# Designing a nanobody against ribonuclease VapC

A glutamate set among arginines marks a highly charged loop near the C-terminus of our target, ribonuclease VapC. What does a nanobody need in order to sit against such a surface? Every structure and every effect on binding described here comes from computation, with nothing measured.

Target: MKYLVDTNVWLELLLDRERAESVRAFLDHHAGHDLALTEFSLYPIGLILTRLDKGVLFAEFIHDVFLNAGVRRLVLDAEHLSRIPAVMSQFHLDFDDAYQYVAAEAHDLVLVSFDADFDRTERGRSTPEQVVKRPSEEA

Starting nanobody: QLQLVESGGGLVQAGGSLRLSCTASGSYNVIGWFRQGPGKEREFVAVINVDEGIIYYVDSVKGRFTISRDNAKNTLYLQMNSLKSEDTAVYYCAAGDPGQNGSMAYWGKGTRVTVSS

Computed backbone of the complex, before any changes:
Amino acid sequence: MKYLVDTNVWLELLLDRERAESVRAFLDHHAGHDLALTEFSLYPIGLILTRLDKGVLFAEFIHDVFLNAGVRRLVLDAEHLSRIPAVMSQFHLDFDDAYQYVAAEAHDLVLVSFDADFDRTERGRSTPEQVVKRPSEEA
Amino acid sequence: QLQLVESGGGLVQAGGSLRLSCTASGSYNVIGWFRQGPGKEREFVAVINVDEGIIYYVDSVKGRFTISRDNAKNTLYLQMNSLKSEDTAVYYCAAGDPGQNGSMAYWGKGTRVTVSS
């Protein structure tokens, strides 16, 4: 398990936005068991898709990600949840971003996100394109 | 391996000014200043994303602190004006490795700033 994929990355793909092809390339480049998704991300994904009358797409997403690809679903325990306010203060993140940051920290994951707010954090982020182009461990 | 060397810290009266410097030995994609006050966790102060040309400041320093670079000297600056006792901290320069994620992979040893009332 190497990458925590942020909510906005999944939505870019699911809603077929401008960067959907770079997200697809990233997901195709990595084994599903190397990817993680927080339970917290599922709620806004489910809310957005069902409000757009795309409930079938949500069900297919759940099946593909967890049952087919074996993407790991992460849940923060109470100890890690209690760190969220400190992370919000340290880096001036909103609650949603701080949750994802704590999850990446707790599991030592690279956060994959389009949200530039993570650039002011110590862990930072990578975009899907940056990870696909990543040569470092082999060079 | 990127080396970062801070200087310019010291003792200053509230309302005063200091300029911190950070000389880098190589390239980076993200660089900035973090600080750790007595009994507090380290927090970001000001960060530059070089690739996107975006500058961030923590709200408590906006309008008082200015981050800048001298590319000829490969030096990052933090101009700190209207200093307050709450600004007392060890200030660290930190940078990300080009071609890596945006994580702060390299850190200086820090420079102490003490603001007396």
């Amino acid at each position: 398990m190497k990458y925590l994929v942020d909510t906005n990355v999944w939505l870019e793909l699911l809603l077929d936005r401008e960067r959907a092809e770079s997200v697809r390339a990233f997901l195709d480049h990595h084994a599903g068991h190397d990817l993680a998704l927080t339970e917290f991300s599922l709620y806004p994904i489910g809310l957005i898709l069902t409000r757009l009358d795309k409930g079938v797409l949500f069900a297919e997403f759940i099946h593909d990600v967890f049952l087919n690809a074996g993407v790991r679903r992460l849940v923060l325990d109470a100890e890690h949840l209690s760190r969220i306010p400190a992370v919000m203060s340290q880096f001036h993140l909103d609650f949603d971003d701080a949750y994802q940051y704590v999850a990446a920290e707790a599991h030592d994951l690279v956060l994959v996100s389009f949200d530039a707010d993570f650039d002011r954090t110590e862990r930072g982020r990578s975009t899907p394109e940056q990870v696909v182009k990543r040569p470092s461990e082999e060079a | 391996q990127l080396q970062l060397v801070e200087s310019g810290g010291g003792l200053v009266q509230a309302g005063g000014s200091l300029r911190l410097s950070c000389t880098a030995s190589g390239s980076y994609n993200v660089i900035g200043w973090f600080r750790q006050g007595p009994g507090k966790e380290r927090e970001f102060v000001a960060v530059i994303n070089v690739d996107e040309g975006i500058i961030y400041y923590v709200d408590s320093v906006k309008g008082r602190f200015t981050i800048s670079r001298d590319n000829a000297k490969n030096t990052l600056y933090l101009q700190m004006n209207s200093l307050k006792s709450e600004d007392t901290a060890v200030y660290y320069c930190a940078a990300g490795d080009p071609g890596q994620n945006g994580s702060m992979a390299y850190w200086g040893k820090g420079t102490r700033v003490t603001v007396s009332s």

Residues are numbered sequentially along each chain, without an antibody scheme. Each candidate is made from the template, the best design so far, and compared with it. The starting nanobody cannot be placed on the target with confidence.

1. What happens with N49H, which puts an imidazole ring in place of an amide in the binder's CDR2? Predicted affinity is lower. Neither version has a reliable position on the target, so contacts cannot tell us why.

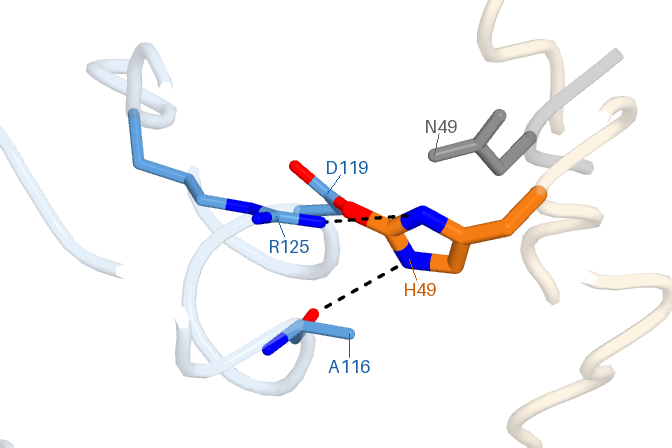
N49H near target A116, D119 and R125, with the old side chain gray, the new one orange and target residues blue. Here and below, any dashes link polar atoms that lie close in one sampled model; the discussion ignores those that don't recur across predictions.

2. Suppose we pair N49R with G102L, adding positive charge to CDR2 and a hydrophobic side chain to CDR3? The candidate scores below the template. Its placement is uncertain too, and we cannot separate the effects of the two changes.

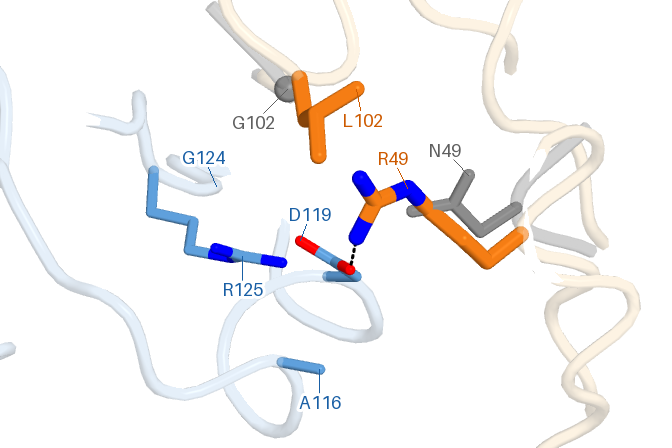
N49R and G102L with target A116, D119, G124 and R125.

3. What about N49T, a small, branched side chain with a hydroxyl? It is predicted to impair binding. The position stays polar and neutral, but we have no dependable contacts to interpret.

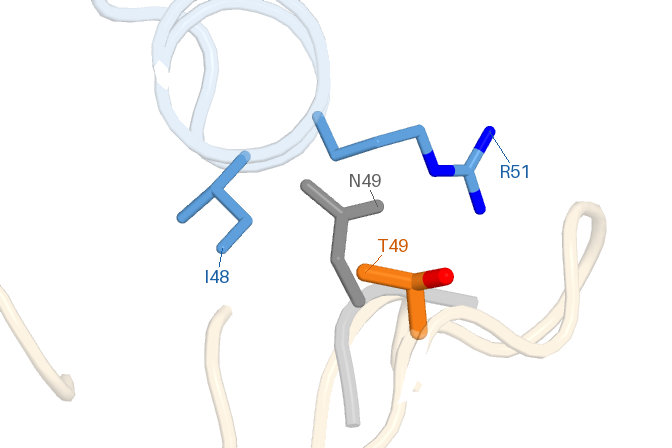
N49T with target I48 and R51, the old binder overlaid on the new pose.

4. How does Y56K fare, trading an aromatic ring at the end of CDR2 for a flexible, positive chain? Predicted affinity decreases. With the complex unsettled before and after, the cause remains open.

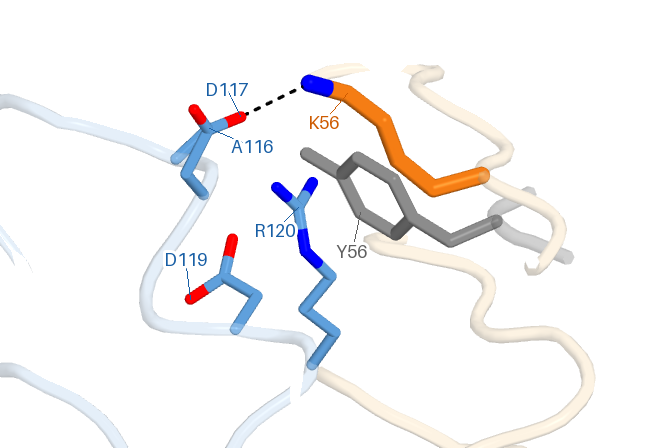
Y56K with target A116, D117, D119 and R120.

5. And E52W, which replaces a CDR2 carboxylate with a bulky indole? This is predicted to be harmful. Charge and size change together, and there is no trustworthy structure to say which matters.

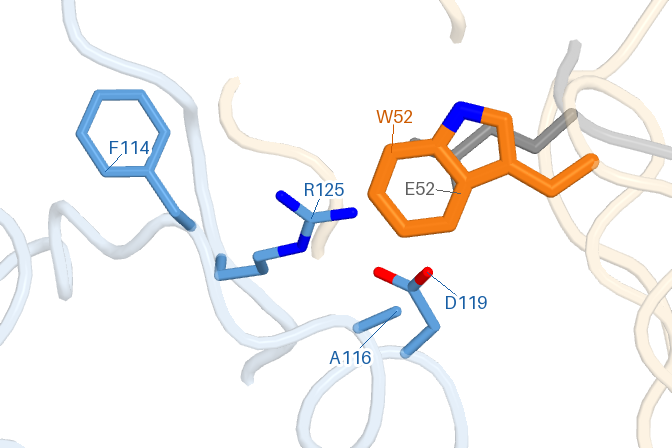
E52W with target F114, A116, D119 and R125.

6. What does a negative charge do, as in N49E? Predicted affinity is lower, again without reliable contacts. Histidine, threonine and glutamate each fall short of asparagine, so N49 stays.

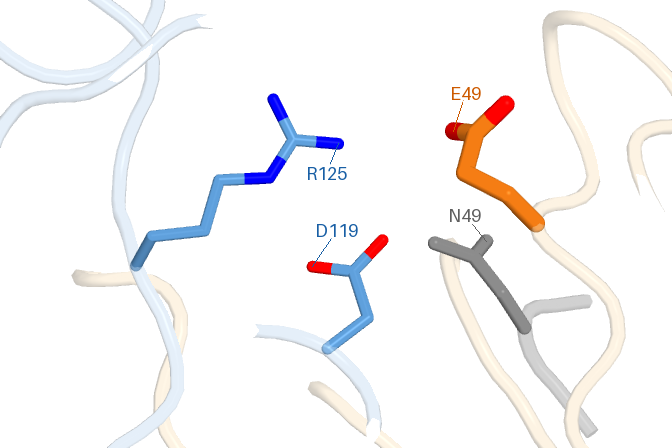
N49E with target D119 and R125.

7. Where would you place Y56R, with its flat, positive guanidinium group? It is predicted to be harmless, ranking about level with the template. The binder's position is still uncertain, leaving the difference from lysine unexplained, and we keep the starting design.

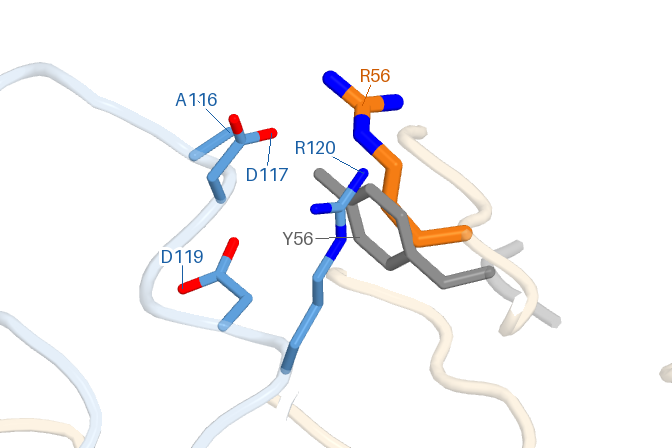
Y56R with target A116, D117, D119 and R120.

8. What if P98L and G99S replace a neighboring proline and glycine in CDR3? Predicted affinity is far higher. The nanobody now takes up a defined position, with its L98 resting against target Q130 and its S99 just grazing target R134. Proline restricts a backbone and glycine frees it, so such a large gain from such modest contacts may reflect a reshaped loop. We cannot credit either change alone, and both enter the template.

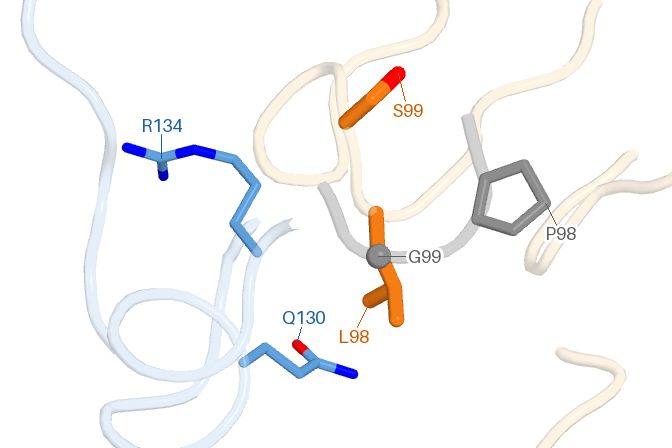
P98L and G99S with target Q130 and R134, the old binder overlaid on the new pose.

9. What comes of G102N, which gives another CDR3 glycine an amide side chain? It is predicted to improve binding. Glycine only brushes the target loop from R123 to S126, whereas asparagine hydrogen-bonds to the backbone of target R125 and to Q130. An amide can both donate and accept hydrogen bonds, which probably suits it to bridging these polar partners. N102 is carried forward.

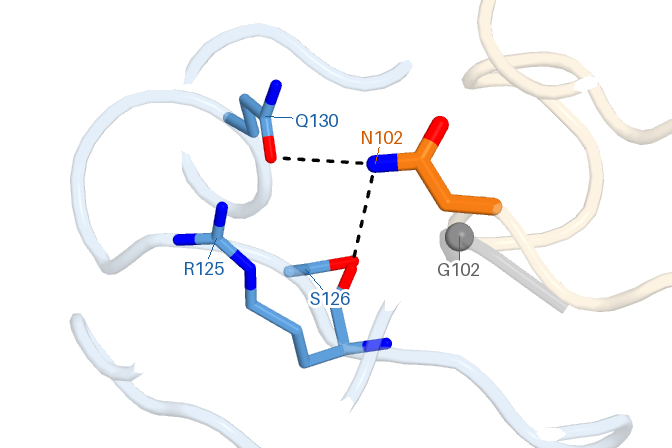
G102N with target R125, S126 and Q130.

10. How does L98Y compare, with an aromatic ring in place of the CDR3 leucine? Predicted affinity is essentially unchanged. Tyrosine lies against target Q130 as leucine does, and its backbone adds a hydrogen bond to target R134, with no evident net benefit. Either side chain seems able to supply the packing, and the template keeps L98.

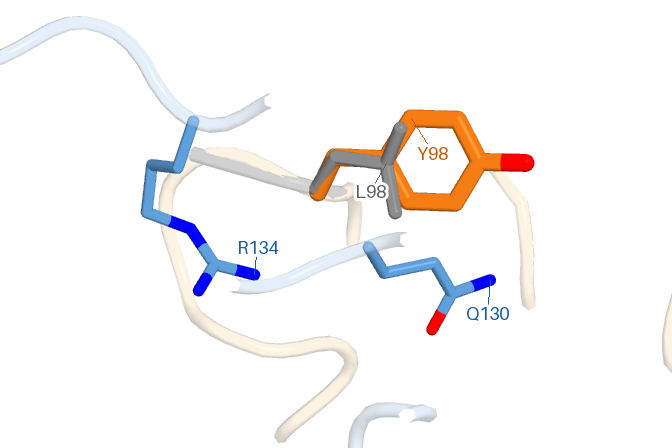
L98Y with target Q130 and R134.

11. What would you expect from Y56W with M104R, a larger ring at the end of CDR2 and a positive charge in CDR3? The candidate scores far below the template. Binder Y56 hydrogen-bonds to the backbone of target A116 and nestles against A116, D119 and R120, but tryptophan keeps only the R120 contact. Binder M104 lies against target E122 and pairs with it backbone to backbone, while arginine finds no lasting partner. The whole nanobody shifts: its V47, N49 and E52 lose contacts with target D119 or R120, as its V30 meets D119 and its F34 meets R120 and T121. Either change could be responsible, and neither is kept.

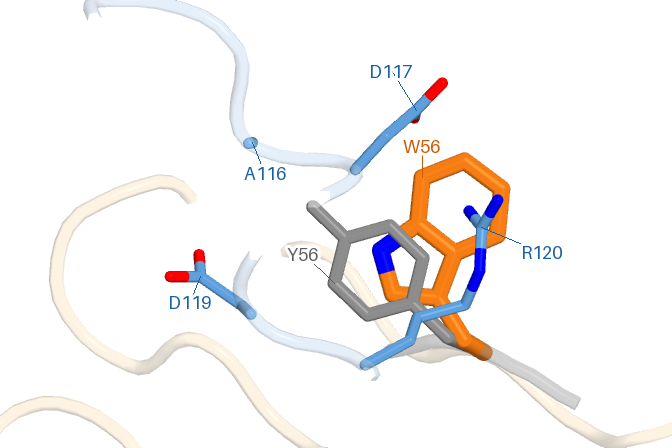
Y56W with target A116, D117, D119 and R120.

12. What does N102T do, exchanging the CDR3 amide for a hydroxyl? Predicted affinity decreases. Threonine still bonds to the backbone of target R125, adds a main-chain bond there, and both touches and hydrogen-bonds to target D119. It loses the bond to target Q130, however. Elsewhere, binder N49, L98 and N101 come away from target D119, Q130 and V110 respectively, although binder Q100 picks up Q130 and F34 picks up T121. The new contacts apparently do not repay what the rearrangement costs, so N102 stays.

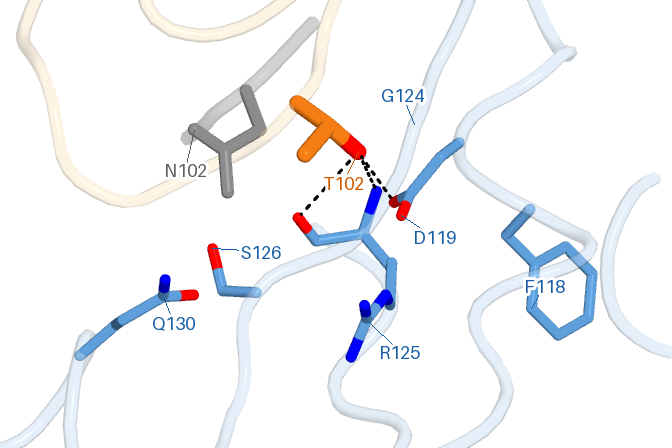
N102T with target D119, R125, Q130 and their neighbors.

13. Now suppose E52M removes a negative charge from CDR2 while M104R adds a positive one to CDR3? The pair is predicted to impair binding severely. In the template, E52 forms a salt bridge with target R125, despite lying near the like-charged D119, and M104 holds target E122. The candidate can no longer be placed reliably. A more positive binder may suit this arginine-rich loop poorly. Both candidates containing M104R fall steeply, which makes it a suspect, but it is never tested alone.

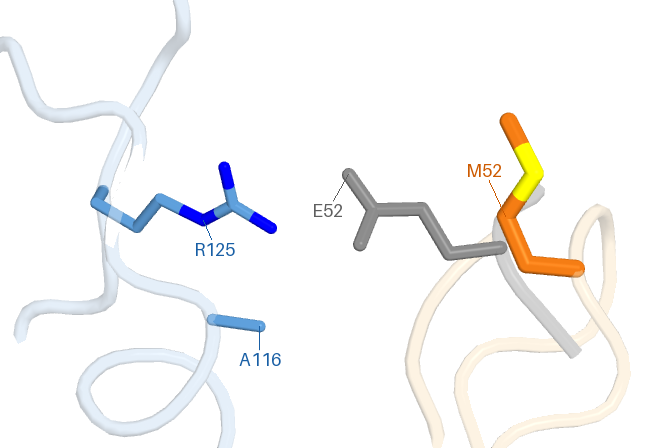
E52M with target A116 and R125, the candidate overlaid on the template's pose.

14. What about S103P, which puts a proline into CDR3? Predicted affinity is much lower. Serine sits against target R123, and with proline the complex loses its defined arrangement. Proline restricts the backbone and removes its amide hydrogen, which may keep the neighboring N102 and M104 from lining up with the target loop.

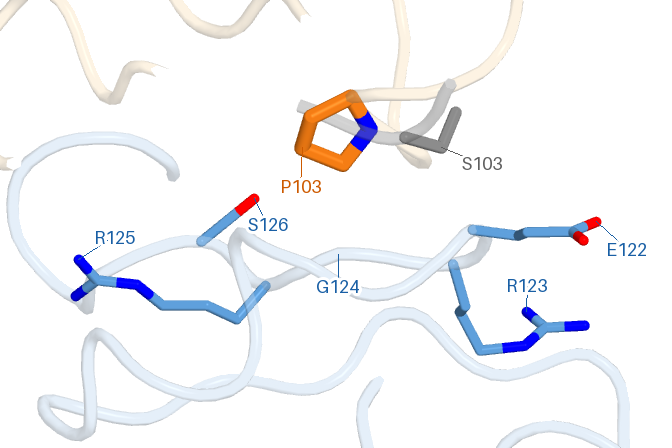
S103P with the target loop from E122 to S126.

15. How does N101D fare, keeping the shape of a CDR3 side chain while making it negative? It is predicted to be very harmful. Asparagine fits against target V110 and R134, hydrogen-bonds to R134, and reaches target S126 through its own backbone. With aspartate, no dependable binding position remains. You might expect a salt bridge to R134, but shielding a charge from water beside hydrophobic V110 may cost more than such a bridge returns. The template keeps N101.

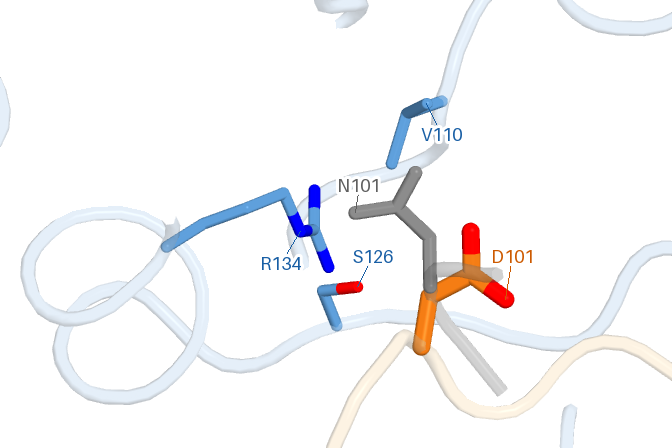
N101D with target V110, S126 and R134.

16. And Y56Q, which swaps the ring at the end of CDR2 for a neutral, flexible amide? Predicted affinity increases greatly. Glutamine preserves tyrosine's hydrogen bond to the backbone of target A116, gives up the ring's packing against A116, D119 and R120, and hydrogen-bonds to R120 instead. Meanwhile binder V47 moves from target R120 to D119, binder D51 gains a hydrogen bond to target Q130, and binder F44 leaves target H92. A slim, uncharged polar group probably fits this patch of mixed charges better than a ring does. Lysine and arginine bring no such gain, though they are tested on an earlier template. Q56 is kept.

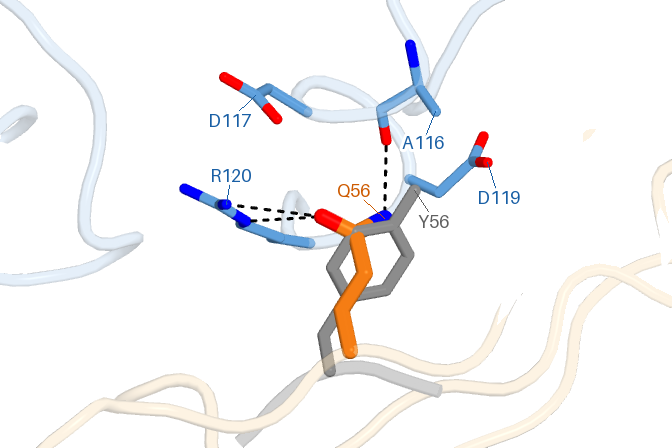
Y56Q with target A116, D117, D119 and R120.

The best design overall carries Y56Q, P98L, G99S and G102N. Its predicted affinity is far higher than that of the start, and its interface is modelled with confidence.

Final nanobody: QLQLVESGGGLVQAGGSLRLSCTASGSYNVIGWFRQGPGKEREFVAVINVDEGIIQYVDSVKGRFTISRDNAKNTLYLQMNSLKSEDTAVYYCAAGDLSQNNSMAYWGKGTRVTVSS

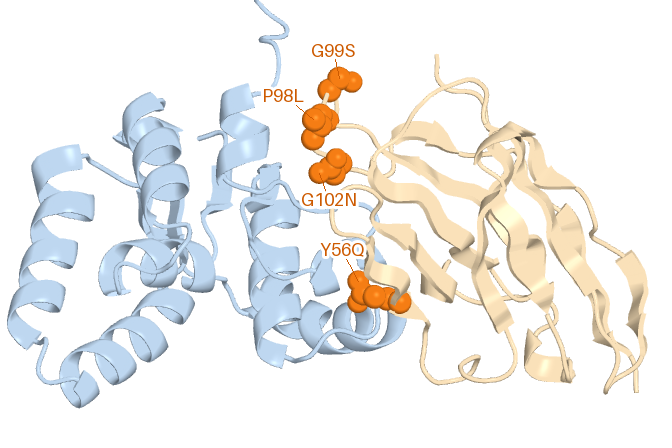
The final complex, with the target pale blue, the binder pale orange and the side chains that differ from the start as orange spheres.

So what does this target want from a binder? The predictions favor a CDR3 that follows the target's charged loop, with M104 against target E122, a small S103 beside R123, and neutral amides at 101 and 102 reaching toward V110, R125 and Q130. They favor leucine or tyrosine at 98 against target Q130, together with serine at 99. Around CDR2 they favor glutamine at 56 for target A116 and R120, and retain N49 for D119 and acidic E52 for R125.

The framework completes the modelled interface, although no candidate tests these contacts. Aromatic F34, F44 and W107 cover target F91, R120 and E122, binder R42 forms a salt bridge with E122, and binder V58 and D59 meet target H92.

The predictions disfavor proline at 103, aspartate at 101, threonine or glycine at 102, and the replacements tried for N49 and E52. They also caution against the combinations containing arginine at 104. On this surface, they repeatedly favor a well-placed neutral amide.